# Designing a minibinder against the PsbP protein from Flavobacteriaceae

Target sequence, PsbP protein: MKKIIFTLLLVSMSTLIVDAQEWITYKSTELGYSARFPVEPEFQTQGVSTAVGELQMKMAMATPNTEDDDNLIYSVIRSEYPGEGFIDATDDFIKNVLDGAIEGAVTNVQGTKIYDESVSFNNYPARYVKIEITGAFLYLNAYLVENMIYITQVICTPENDKNTSIKKFQESFELIKVK

Starting minibinder: DDDDDFDELALSLLKVFKDKIDKNPKLSDDEKDSLKSYLENLVEEILETPDKEEKKELIKELFKILIVMMYLESN

All structures and changes in binding described here are computer predictions, not laboratory measurements.

## The loops and the target's strands

The first variant carries K26R, which is predicted neither to help nor to hurt binding. In a binder loop, K26 hydrogen bonds to target S49 and forms a salt bridge with target E54. Arginine keeps the hydrogen bond but loses the salt bridge, despite having the same charge. That pairing may therefore add little, and the starting design remains the reference for comparison.

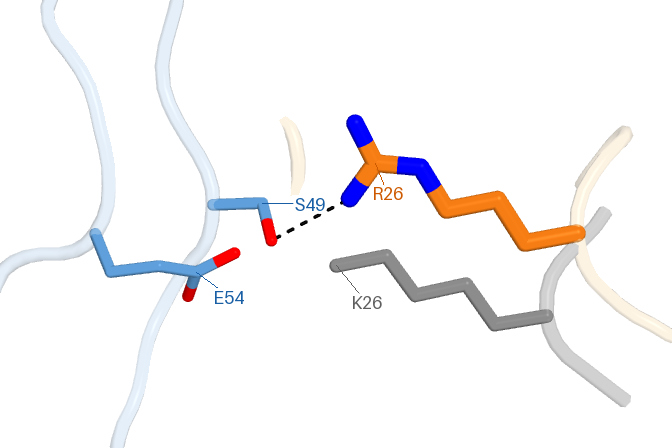
The K26R swap beside target S49 and E54, with the old side chain gray, the new one orange and target residues blue. These views use one predicted model apiece and draw its polar contacts as dashes; the description keeps to bonds found in a majority of the models.

If the binder acquires Y71V, the complex is expected to be less stable. Y71, just past binder helix 3, lies against target M57, I77, A105 and I151 and hydrogen bonds to target Q153. Valine reaches only M57 and I77. A short, branched side chain probably leaves this largely hydrophobic pocket underfilled, so tyrosine stays.

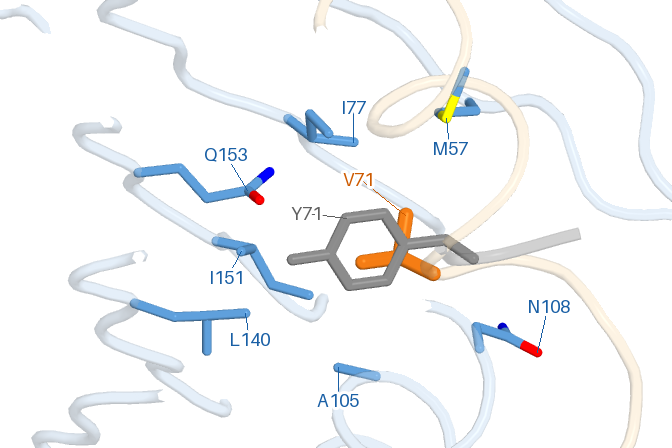
Y71V among target M57, I77, A105, I151 and Q153.

The L9F/K60A/S74V variant's predicted grip on the target is looser than the reference's. In binder helix 3, K60 hydrogen bonds to the backbone of target T63 and P64 and rests against target T66 and L72. Alanine cannot make those bonds and touches only T63. In helix 1, F9 adds target I133 and T134 to leucine's contact with G135, while V74 gives up serine's faint touch on target T50 and A51. The lost backbone bonds are a plausible cause, but the swaps cannot be separated, and none is kept.

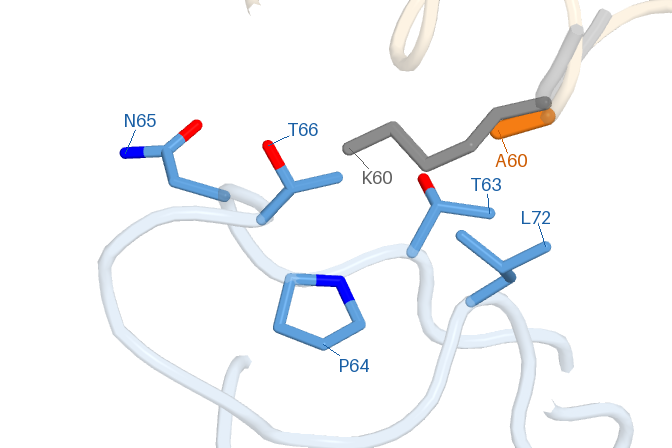
K60A beside target T63, P64, T66 and L72.

Given L9E/D19P/L72M, predicted binding stays level. Binder residue 9 trades target G135 for I133 and T134, and P19 loses aspartate's marginal contact with target Q110. At binder position 72, methionine keeps target V48, lets go of Q46 and gains a backbone hydrogen bond to target N108. Gains and losses may cancel, or each may be minor. The reference is unchanged.

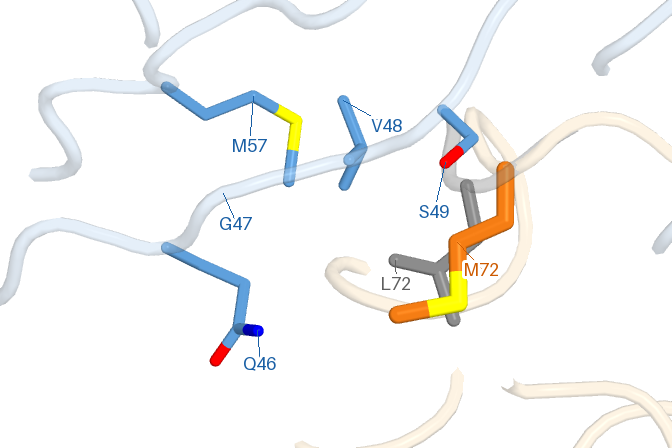
Binder L72M near target Q46, V48 and M57.

## Helix 3 and the loop that follows it

The next variant carries V68K alone, which is predicted to help binding. Binder V68 sits against Q46 and M59 on the target's strands. Lysine preserves both contacts, reaches and hydrogen bonds to target Q44, and adds a backbone hydrogen bond with Q46. The site appears to suit a side chain whose long hydrocarbon stem can lie along methionine while its tip meets a polar partner. This variant becomes the reference.

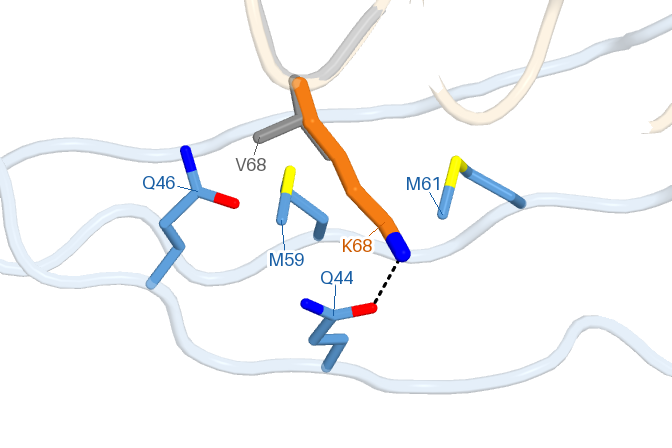
V68K with target Q44, Q46, M59 and M61.

With E53K/I59V/F63L added, the modelled complex is more stable. Binder E53 hydrogen bonds to target T66 but sits close to the like charge of target E67. Lysine gives up the bond and removes that repulsion, though it only grazes E67. Binder residue 59 goes from no lasting contact to brushing target L72.

Binder L63 keeps phenylalanine's contacts with target L72, I73 and I155 but releases A136. Meanwhile, binder L9 gains target I133 and A136, and binder F6 gains target L72. The smaller residue at 63 may let helix 1 settle closer, although charge relief could equally explain the gain. All three swaps join the reference.

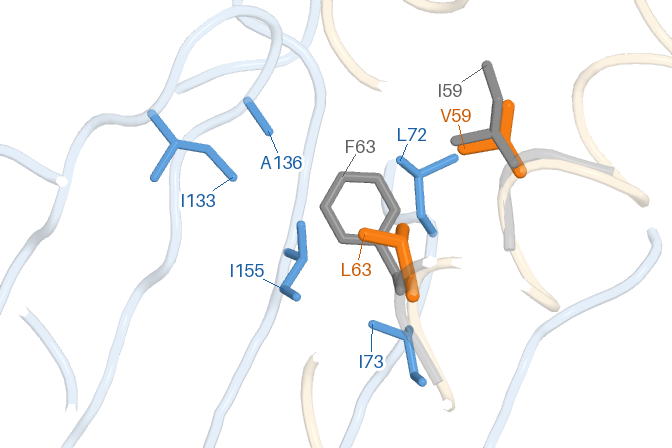
F63L and I59V near target L72, I73, A136 and I155.

The V59Y/M70F/L72Y variant's computed grip is far looser. Binder M70 nestles against target A105, V109, L138 and Q153. Phenylalanine loses all of this packing and keeps only the backbone hydrogen bond to target N108. Binder Y72 adds target M57 and I151 but loses its own backbone bond to N108, and binder Y59 presses on target L72.

The binder also shifts on the target, and helix 1 loses contacts with target L72, A136 and V109. The rigid rings probably cannot all be accommodated in the original position, with the lost methionine packing a leading suspect. The variant is set aside.

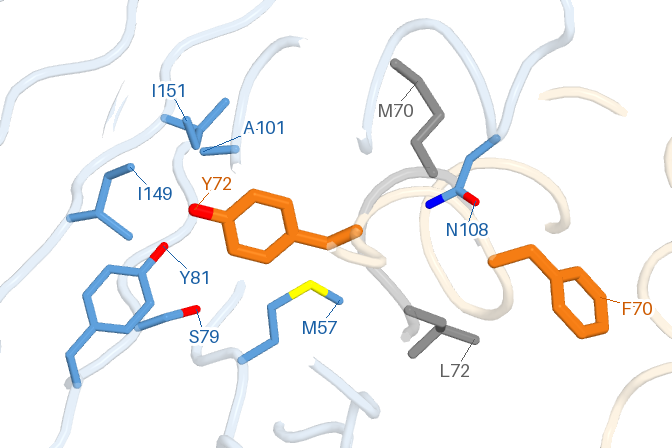
M70F and L72Y near target M57, N108 and I151, with the old binder laid onto the new pose.

Predicted binding holds steady with K60R/I67L/E73D. Like lysine, binder R60 touches target T63 and hydrogen bonds to the backbone of P64, and it adds bonds to the backbone of target N71 and L72. Binder L67 retains target M61 and I73 but loses I155. The shorter D73 gives up glutamate's hydrogen bond to the backbone of target T50 and only skims S49. Extra bonds at one site may offset losses at the others, and the reference stands.

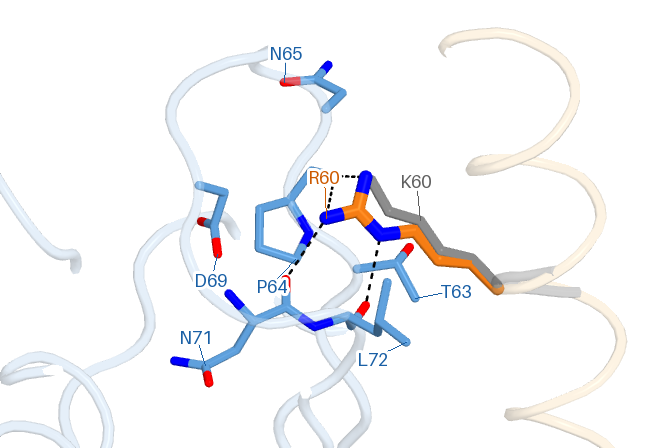
K60R beside target T63, P64, N71 and L72.

## The pocket around target M57 and I151

Another variant combines P25K/S37A/Y71F, which is expected to leave binding much as it is. Binder positions 25 and 37 make no lasting contact with the target before or after. F71 loses tyrosine's contact and hydrogen bond with target Q153 but still lies against target M57, I77, A105 and I151. This suggests that the ring matters more than its hydroxyl. These swaps are not carried forward.

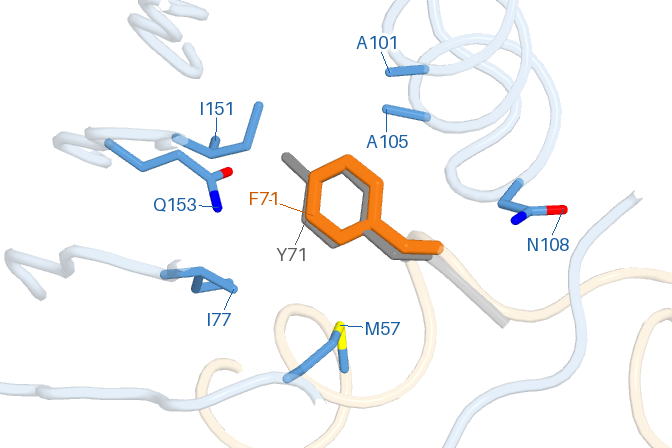
Y71F among target M57, I77, A105, I151 and Q153.

Should the binder take on V16M/K56H/Y71L, the complex is predicted to be less stable. Binder M16 touches target V109 and Q110, as valine does, and binder residue 56 moves from target L72 to T66. L71 contacts only target M57 and I77, losing A105, I151 and Q153. Helix 1 also loses contacts with target I133, A136 and T157.

Leucine is not tested alone, but its contacts match those of valine at 71, suggesting again that a smaller aliphatic side chain underfills the pocket. The reference is retained.

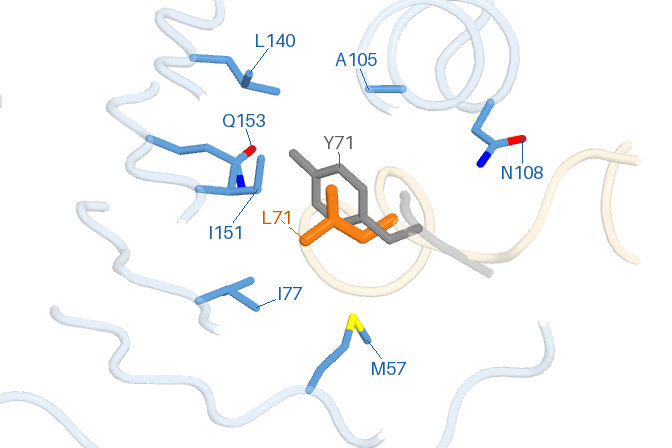
Y71L among target M57, I77, A105, I151 and Q153.

With Y71F by itself, the modelled grip is no tighter or looser than before. The ring again contacts target M57, I77, A105 and I151, and the hydrogen bond to target Q153 disappears. Because the swap is isolated, it is firmer evidence that the hydroxyl is dispensable and that aromatic packing is what counts. With nothing gained, the reference keeps Y71.

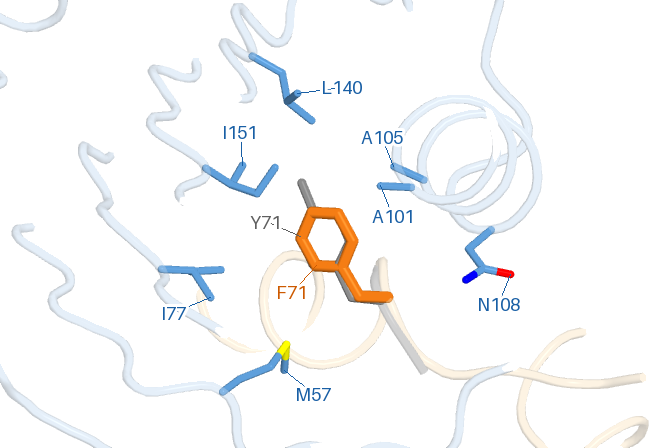
Y71F with target M57, I77, A105 and I151.

## Helix 1 and the target loops around P64 and T134

Given L9Q/K60V/M69Y, predicted binding drops sharply. Binder L9 lies against target I133, G135 and A136. Glutamine keeps only G135 of these and turns to T134, hydrogen bonding to its backbone. Binder V60 keeps target T63 and adds L72 and I73, but cannot replace lysine's bond to the backbone of P64. Binder residue 69 only brushes target N108 either way.

Glutamate at 9 appears tolerated in an earlier variant, so polarity there is not a sufficient explanation. The result fits, without proving, a need for a hydrogen bond donor at 60. None of these swaps is kept.

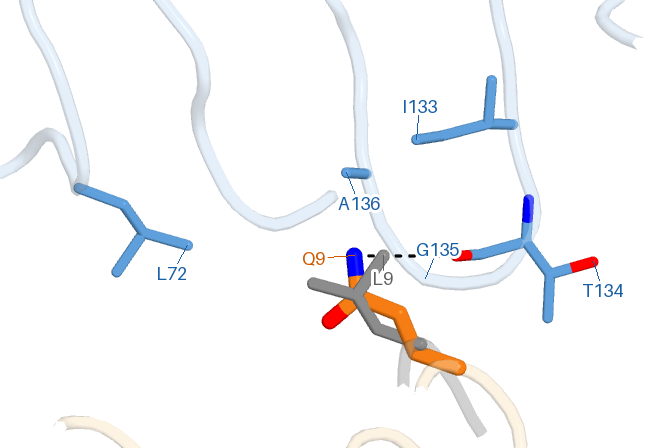
L9Q beside target I133, T134, G135 and A136.

The following variant carries E8V/V16I/K60Q, which is predicted to strengthen binding. Binder Q60 keeps the contact with target T63 and the bond to the backbone of P64, and adds a bond to the backbone of target L72. Its amide can both donate and accept hydrogen bonds, which suits exposed backbone. Binder V8 only skims target T134 and G135, much as glutamate skims T134, and I16 keeps valine's contacts with target V109 and Q110.

Nearby, binder S12 gains a hydrogen bond to the backbone of target T134, and binder D19 gains one to target Q110. No single swap can take the credit, and all three enter the reference.

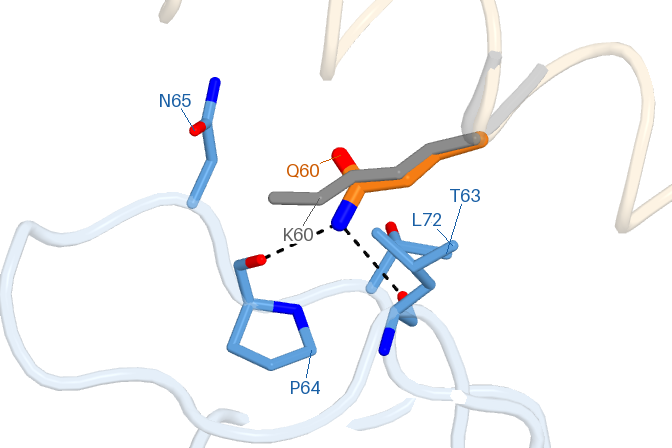
K60Q beside target T63, P64, N65 and L72.

If the binder then acquires I16V/E57A/M69F, the complex is expected to be about as stable as before. Binder V16 still touches target V109 and Q110. A57 loses glutamate's hydrogen bond to target N65, and F69 trades packing against target N108 for a backbone hydrogen bond to it. Reversing the swap at 16 has no evident cost in this company, hinting that isoleucine is not the main source of the preceding gain. The reference does not change.

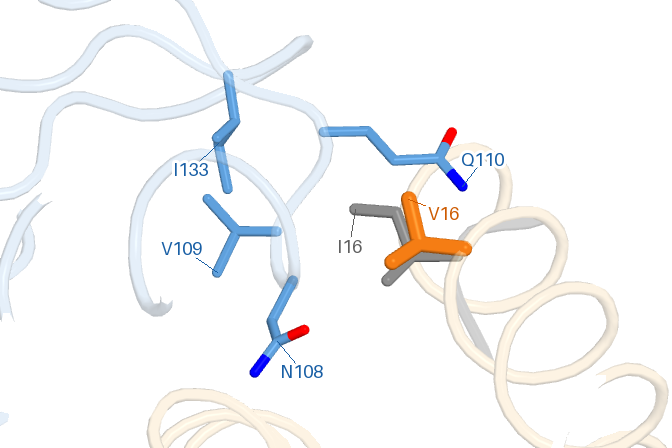
I16V near target N108, V109 and Q110.

The L9S/I16R/I67L variant's predicted grip is much looser. Binder S9 leaves target G135 and A136 and hydrogen bonds to the backbone of T134. R16 abandons hydrophobic target V109, instead touching T107 and Q110 and hydrogen bonding to N108. Binder L67 keeps isoleucine's contacts with target M61, I73 and I155.

The binder shifts, its F6 loses target L72, and its S12 loses the bond to the backbone of target T134. Since I67L also appears in a variant with no predicted change, the helix 1 swaps are the likelier cause. The variant is not adopted.

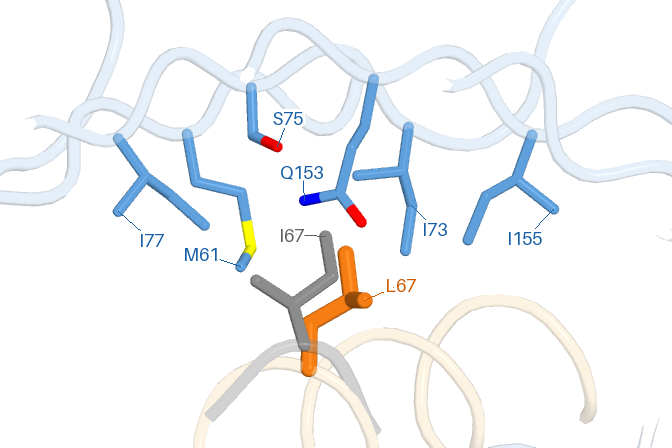
I67L among target M61, I73 and I155.

## The whole interface

The best design overall carries E8V/V16I/E53K/I59V/K60Q/F63L/V68K. It is predicted to bind far better than the starting design, and its interface is modelled with confidence.

Final minibinder: DDDDDFDVLALSLLKIFKDKIDKNPKLSDDEKDSLKSYLENLVEEILETPDKKEKKELVQELLKILIKMMYLESN

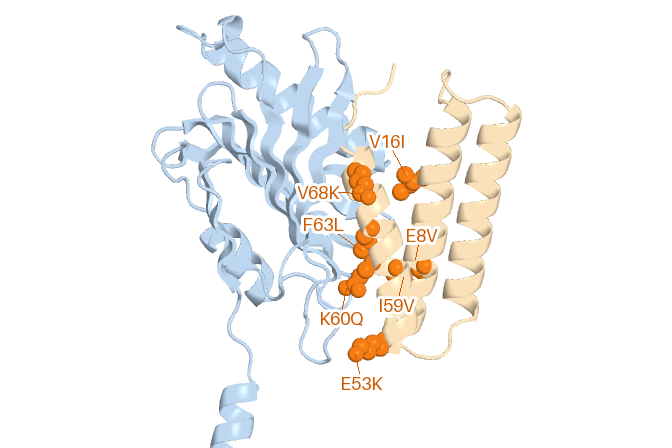
The whole final complex, with the target pale blue, the binder pale orange and side chains that differ from the start shown as orange spheres.

The predictions favor a hydrophobic center supplied by helix 3 and the loop after it. Binder L63 and I67 cover the patch around target I73 and I155, and flexible M70 fits against target V109 and L138. Binder position 71 wants an aromatic ring, either tyrosine or phenylalanine, in the pocket lined by target M57, I77, A105 and I151.

Around that center, the predictions favor long polar side chains. Lysine at binder position 68 reaches target Q44 and is the only swap shown to improve predicted binding on its own. Position 60 appears to need a hydrogen bond donor for the backbone near target P64, with glutamine in the best design. On helix 1, leucine at 9 and valine or isoleucine at 16 maintain contact with target A136 and V109, respectively.

The clearest thing to avoid is a smaller aliphatic residue at binder position 71. Evidence from combined swaps also argues against alanine or valine at 60, new aromatic rings at 59, 70 and 72 together, serine at 9 paired with arginine at 16, and, more tentatively, a negative charge at 53 beside target E67.